Designing a minibinder for eukaryotic translation initiation factor 6

The target was eukaryotic translation initiation factor 6, a protein that associates with the large ribosomal subunit. Its site comprised an exposed strand edge, neighbouring loops and a helical surface rich in hydrophobic side chains. All structures and outcomes described here were computed, so they are plausible predictions that no experiment has verified.

Target sequence: MAGNRHGLLVPATTTDQELQHLRNSLPDSVAMQRVEERLSALGNVIACNDYVALVHPDIDRETEEIIADVLQVEVFRQTVANNVLVGSYCALSNQGALVHPKTSIQAQDELSSLLQVPLVAGTVNRGSDVIGAGLVVNDWCAFIGLDTSATEVSVIEAAFKLQGQDTSAIAGMRDTLIDQFA

Starting binder, 92 residues: NHYKNGVRVAIGVLIKNEPDNKSVTIITYIKDKDGDEQGNIILIRLGNESRTILLRFITKDGKEVVDIDIKIKVSPDDIKVDVDVDIYPANQ

A model of the two together, with the target as the first chain:
Amino acid sequence: MAGNRHGLLVPATTTDQELQHLRNSLPDSVAMQRVEERLSALGNVIACNDYVALVHPDIDRETEEIIADVLQVEVFRQTVANNVLVGSYCALSNQGALVHPKTSIQAQDELSSLLQVPLVAGTVNRGSDVIGAGLVVNDWCAFIGLDTSATEVSVIEAAFKLQGQDTSAIAGMRDTLIDQFA
Amino acid sequence: NHYKNGVRVAIGVLIKNEPDNKSVTIITYIKDKDGDEQGNIILIRLGNESRTILLRFITKDGKEVVDIDIKIKVSPDDIKVDVDVDIYPANQ
């Protein structure tokens, strides 16, 4: 799935039951549409916030138009660190972005200009460059992989304006929970 | 701590309740009967708004489901976090 406050794009394999459940769970103002995408999962081919989307360069023109219309965003065909699966290699919110650590400074500047948010390069899950596999974020919340280091959490907090707890306290709590089941 | 059918769930909650910074961090840790581990770190910035978070994990062998329901209630003087964990077999 891929979505923002305006809309939600769901896989074409989504059943009518699942779609009805989503409709019932979402405000009426959120548009929903099934999208057939053969290149990869929707989350791998799209990275978006409420204003812009980065998409796989080879996405169909029809699909590009659906994304622009349903999500009400400006759509850019892009790569992240020379990878076409932009949703796998970056994470966006309206507050910031985290991208693949091998993204050149020039590419970071270009992406930041397109996205109009602060952008940093970094990792999750103790050095993984597959950002989209280890981080889901919006403007008030982040879901991060359990293995993510205190340093990586600190970068995520700063990038997305989610500073709350000391990262040492987070790491300490995690270690305590793991030790309970050793 | 919660466990059933050899699946173990531990959940940690960190609360910051300052006038200009109300936040909750939740750490979930799941270890199945084969020793496979799952979990996440959840960073939550609250304003004066209560939140509900629903999580579902499926064990690696596909035989068990873990549902975690987290309710965060914000009042002027307090932040309360209620966590419900349900572990049950996956249906046919």

The binder's fourth strand paired with the target, forming backbone hydrogen bonds from Ile41, Leu43 and Arg45 to target Ile144, Ala142 and Trp140. Its second and third strands covered the target's helical surface from Ala169 to Phe181. Each mutant carried one or two swaps in the binder and was compared with the baseline, the best design up to that point.

The binder bearing Thr28→Ile and Arg45→Asn was predicted to underperform the baseline by a wide margin. Binder Thr28 had only grazed target Leu146, whereas Arg45 had hydrogen-bonded to the backbone of target Asp139 and Lys161. The mutant could not be placed reliably on the target, so there were no new contacts to interpret.

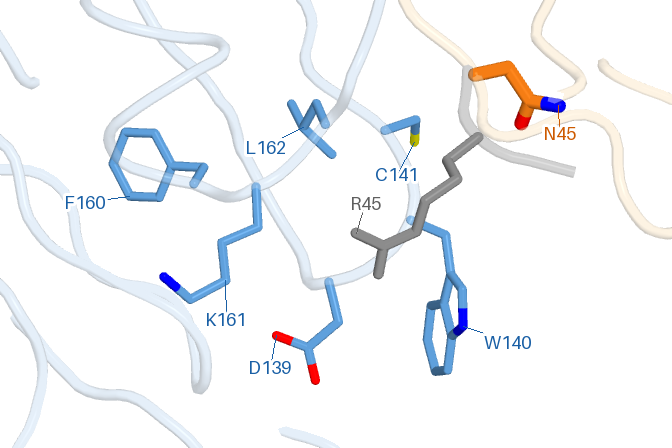
Arg45→Asn, with the old side chain gray, the new one orange, and target residues including Asp139, Trp140 and Lys161 blue. Here and below, any dashes link polar atoms that lie close in one sampled model; the discussion ignores those that don't recur across predictions.

In silico, Val13→Ile with Arg45→Asn lowered affinity. Binder position 13 stayed at the fringe of target Met173. The shorter, neutral Asn45 kept the bonds to target Trp140 and Lys161 and traded Asp139 for Gln163, while binder Lys16 lost its hold on target Gly164. This rearrangement along the loop may have been costly, but neither swap could be singled out.

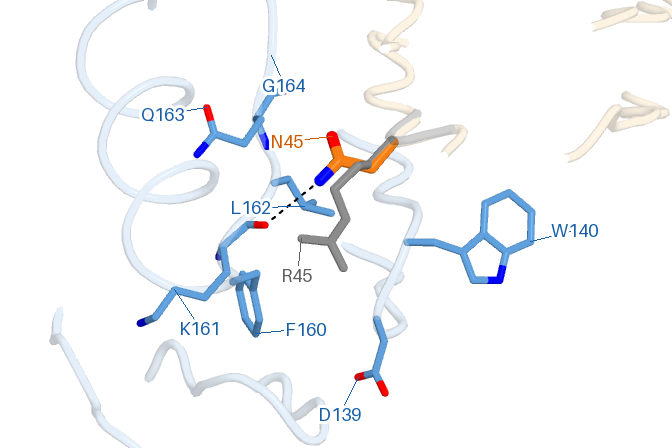
Arg45→Asn beside target Asp139, Trp140, Lys161 and Gln163.

The model said Leu43→Val with Arg45→Leu greatly weakened the interface. Binder Leu43 had rested against target Ala142, Ile144 and Val153. Valine has less reach, and a leucine side chain cannot replace arginine's hydrogen bonds, so the paired strand may have lost support twice over. No dependable structure of the complex emerged to check this.

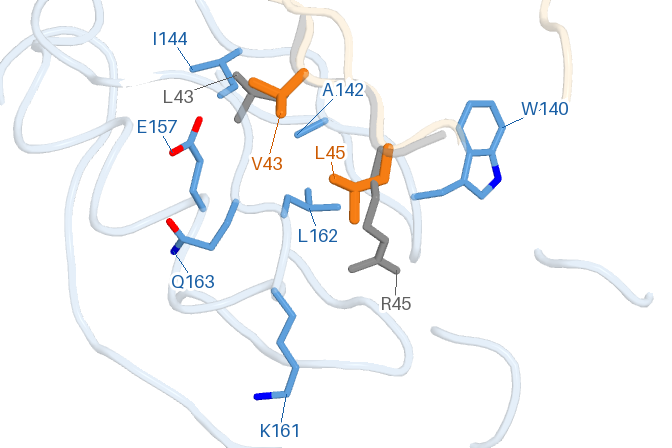
Leu43→Val and Arg45→Leu near target Trp140, Ala142, Ile144 and Lys161.

Lys16→Ile with Arg51→Gly yielded a binder expected to grip less firmly than the baseline. Ile16 lay against target Gly164 and Gln165 but lacked lysine's hydrogen bond to the Gly164 backbone. Gly51 had no side chain to replace arginine's contact with target Trp140, and binder Ile44 lost that ring too. Any of these losses could have contributed.

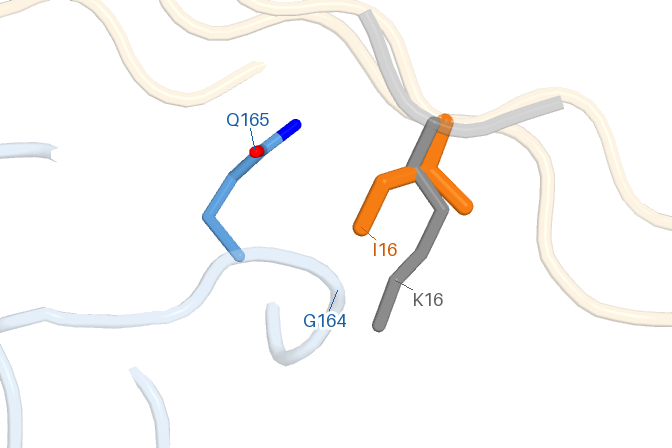
Lys16→Ile beside target Gly164 and Gln165.

Thr28→Ile with Asn40→Val improved predicted binding. Binder Asn40 had merely skimmed the target from Phe143 to Leu146, whereas Val40 settled against Phe143. Position 28 remained peripheral to target Leu146. Valine suits a strand and offers a nonpolar surface to an aromatic ring, a plausible explanation, although the swaps were not separated. Both entered the baseline.

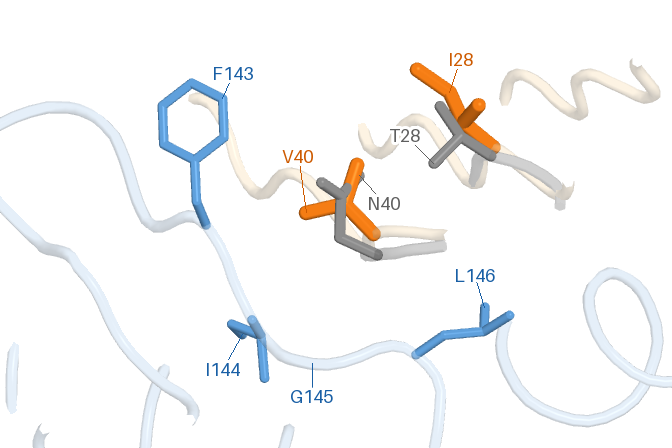
Asn40→Val and Thr28→Ile near target Phe143, Ile144 and Leu146.

The binder bearing Ile15→Leu and Val40→Ile performed about like the baseline in the model. Position 15 still only brushed target Gln165, and Ile40 met target Phe143 as valine had. The ring apparently accepted either branched hydrophobic residue. Neither swap was kept.

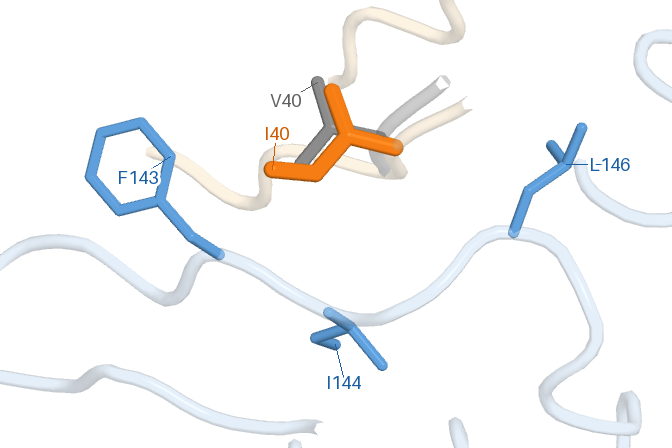
Val40→Ile beside target Phe143, Ile144 and Leu146.

In silico, Asn1→Asp with Arg45→Asn lowered affinity sharply. Binder Asn1 had hydrogen-bonded to target Gln180, which the negatively charged Asp1 scarcely reached. Asn45 again exchanged a bond to target Asp139 for one to Gln163. Losing the bond at the binder's tip may have mattered, though the contacts did not account for so large a drop.

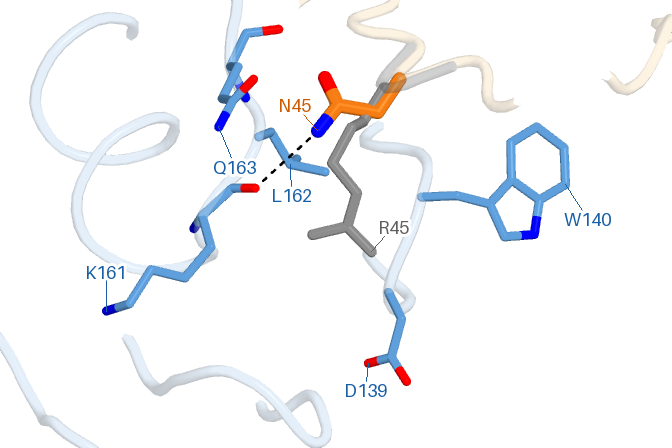
Arg45→Asn among target Asp139, Trp140, Leu162 and Gln163.

The model said Arg45→Asn with Leu54→Pro strengthened the interface. Asn45 stayed paired with target Trp140 and bonded to the Gln163 backbone in place of Asp139 and Lys161. Binder Asp20 and Asn21 gained hydrogen bonds to target Gln163 and Gly164, while binder Lys16 and Ser23 lost theirs to that stretch. Position 54 had no lasting target contact before or after. Since Asn45 had fared poorly in other company, its effect probably depended on context, with proline perhaps adjusting the binder's sheet. Both swaps were carried forward.

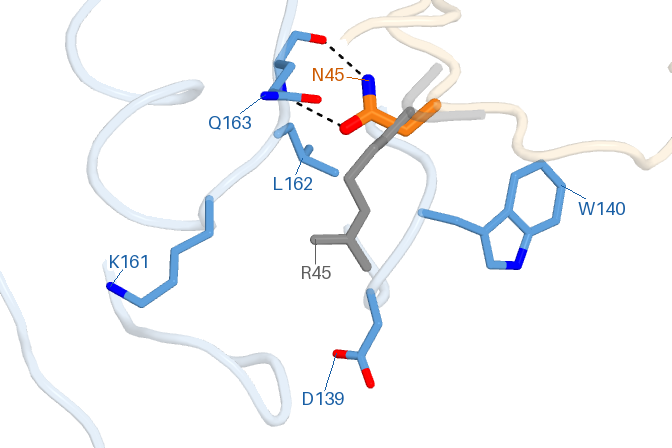
Arg45→Asn next to target Trp140, Lys161, Leu162 and Gln163.

Pro89→Asp yielded a binder predicted to grip more firmly than the baseline. Neither residue, on the seventh strand, engaged the target steadily. Elsewhere, binder Ala10 regained contact with target Leu177, as did binder Thr25 and Ile27 with target Ile170, although a salt bridge from binder Lys16 to target Asp166 disappeared. Proline lacks the backbone hydrogen used in strand pairing, so replacing it here may have steadied the sheet. Asp89 joined the baseline.

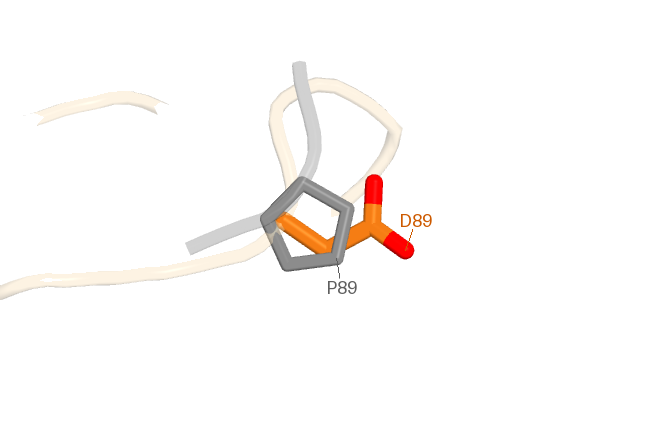
Pro89→Asp, with no target residue near enough to be drawn.

Ser23→Tyr with Val40→Ser greatly weakened modelled binding. Tyr23 gave up serine's hydrogen bond to target Gln165 and lay along Leu162, Gln163 and Gly164. Ser40 bonded to the backbone of target Ile144 but no longer covered Phe143. A polar bond may have been a poor substitute for that hydrophobic contact, though the bulky tyrosine could also have contributed.

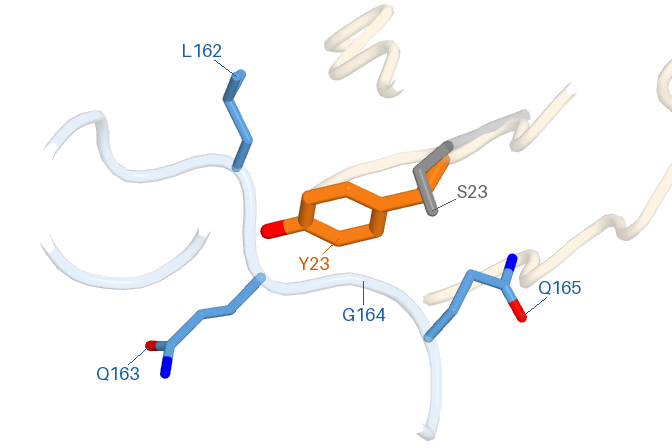
Ser23→Tyr beside target Leu162, Gln163, Gly164 and Gln165.

In silico, Ser23→Arg left affinity about the same. Arginine replaced the bond to target Gln165 with bonds to the backbone of Lys161 and Gln163. Meanwhile, binder Asn21 and Asn45 lost contacts with the same loop, so gains and losses seemed to cancel. The baseline kept serine.

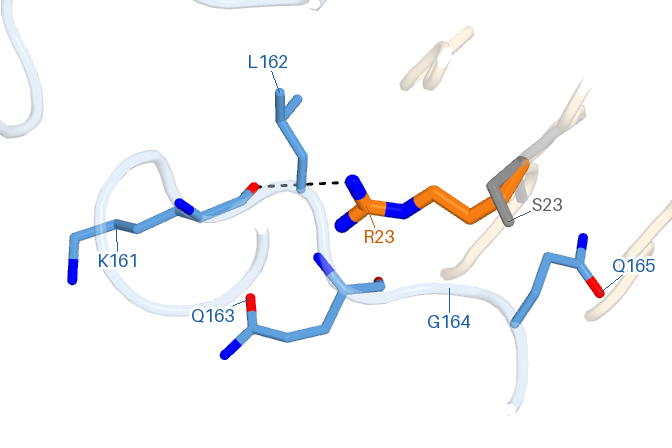
Ser23→Arg beside target Lys161, Gln163 and Gln165.

According to the model, Arg8→Phe with Arg51→Gly severely weakened the interface. Phe8 kept arginine's contact with target Phe181 and added Gln180, but binder Ala10 lost its contact with Phe181, and binder Lys31 its hydrogen bond there. Gly51 again gave up target Trp140. Both mutants containing Gly51 fell behind, which suggested, without proving, that the arginine was useful.

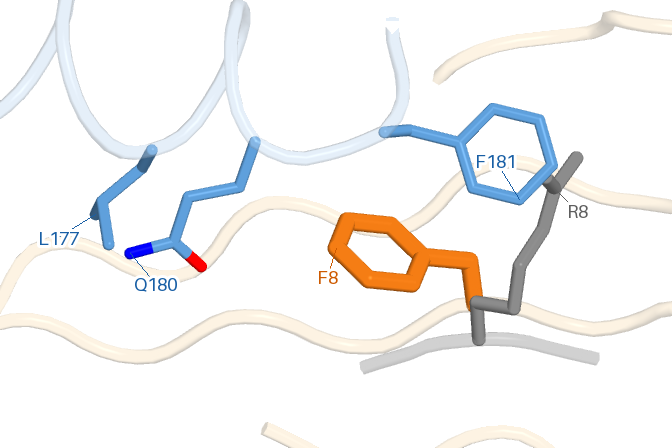
Arg8→Phe near target Leu177, Gln180 and Phe181.

Asn1→Asp with Leu43→Ile gave a binder expected to hold the target less firmly. Ile43 preserved leucine's backbone pairing with target Ala142 and its contacts with Ile144 and Glu157. Asp1 once more lost the hydrogen bond to target Gln180, making it the more visible suspect, although the altered branching at position 43 could not be excluded.

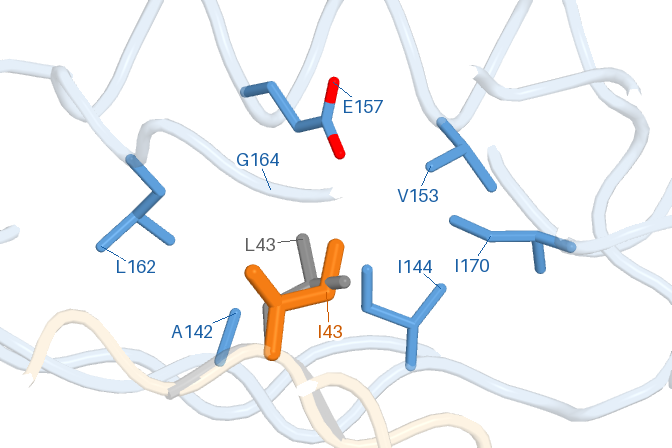
Leu43→Ile among target Ala142, Ile144, Val153 and Glu157.

Asn21→Leu with Ile44→Phe greatly weakened predicted binding. Leu21 still touched target Gln163, and Phe44 added target Cys141 to the existing Trp140 contact. Elsewhere, binder Lys31 and Asn45 lost hydrogen bonds to target Phe181 and Gln163, and binder Ile41 left target Ile170. The larger ring may have shifted the sheet, but the local contacts did not explain the result.

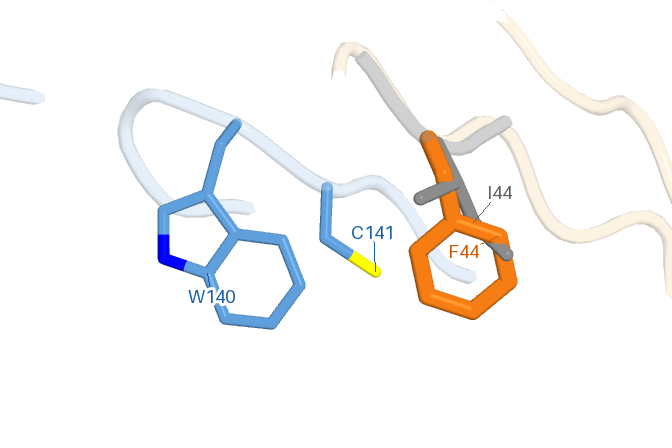
Ile44→Phe beside target Trp140 and Cys141.

The binder bearing Ile27→Leu was computed to perform much like the baseline. Leucine retained target Met173 and Arg174, gave up Ile170 and Leu177, and reached Leu146, which also gained a backbone hydrogen bond from binder Gly39. This largely hydrophobic patch seemed to accommodate either shape. The baseline kept isoleucine.

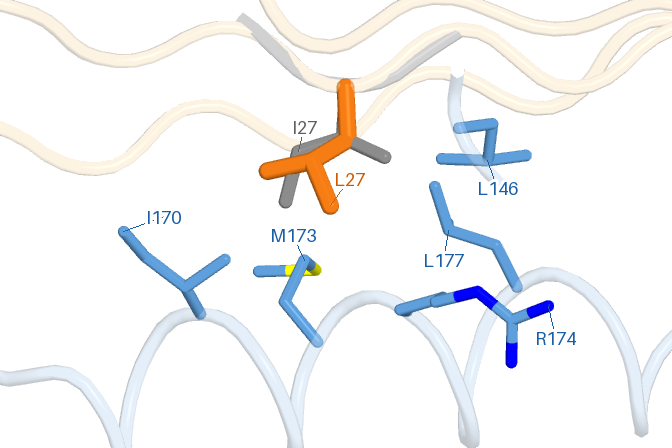
Ile27→Leu among target Leu146, Ile170, Met173, Arg174 and Leu177.

In silico, Thr25→Asn with Gly39→Arg lowered affinity steeply. Binder Thr25 had rested on target Ile170, and Gly39 had sat at the edge of target Leu146. Asparagine may have been too polar, or arginine too large, but the mutant had no trustworthy bound arrangement from which to judge.

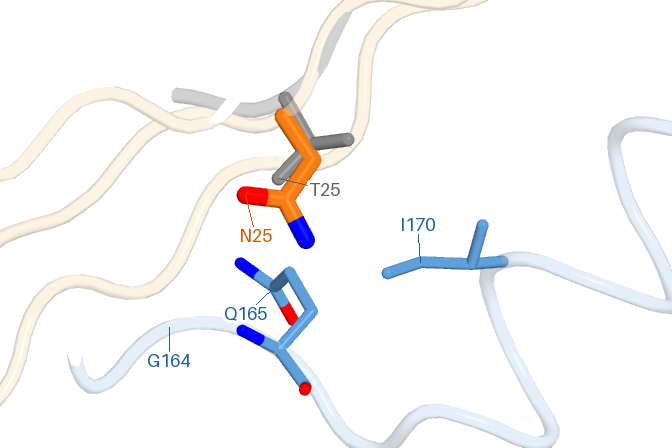
Thr25→Asn near target Gly164, Gln165 and Ile170.

The best design overall carried Thr28→Ile, Asn40→Val, Arg45→Asn, Leu54→Pro and Pro89→Asp. It was predicted to bind far better than the starting binder, and its interface was modelled with confidence.

Final sequence: NHYKNGVRVAIGVLIKNEPDNKSVTIIIYIKDKDGDEQGVIILINLGNESRTIPLRFITKDGKEVVDIDIKIKVSPDDIKVDVDVDIYDANQ

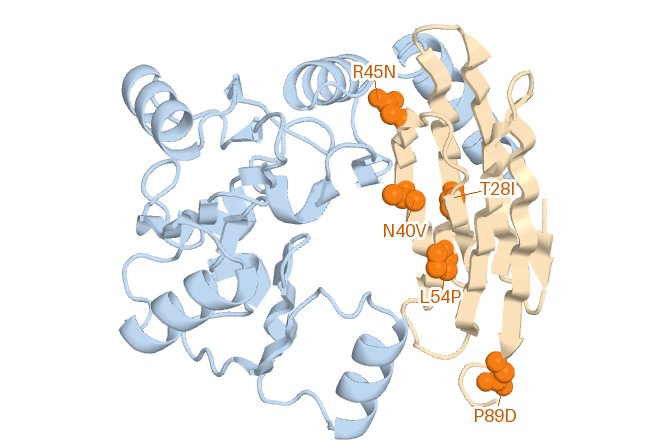
The final complex, with the target pale blue, the binder pale orange and the side chains that differ from the start as orange spheres.

Taken together, the predictions favored a binder that paired with the target's strand edge through positions 41, 43 and 45 and covered the aromatic rings beside it. Target Phe143 suited valine or isoleucine at binder position 40, alongside Ile42 and Leu55, while target Trp140 was met by binder Ile44 and Arg51. The helical surface was covered by binder Ala10, Leu14, Thr25 and Tyr29, with isoleucine or leucine at 27, though positions 10, 14 and 29 were never varied.

At the margins, the predictions favored hydrogen bonds: binder Asn1 to target Gln180, binder Lys31 to target Phe181, and serine or arginine at binder position 23 to the loop around target Gln163. Asparagine at binder position 45 came out ahead only when introduced with Pro54, and Asp89 helped from outside the interface. The swaps to avoid, with the caution that each was tried only in pairs, were those that removed the side chain at 51, put aspartate at 1, made 25 or 40 more polar, shortened 43, made 16, 21 or 45 hydrophobic, or placed arginine at 39 or an aromatic ring at 8, 23 or 44.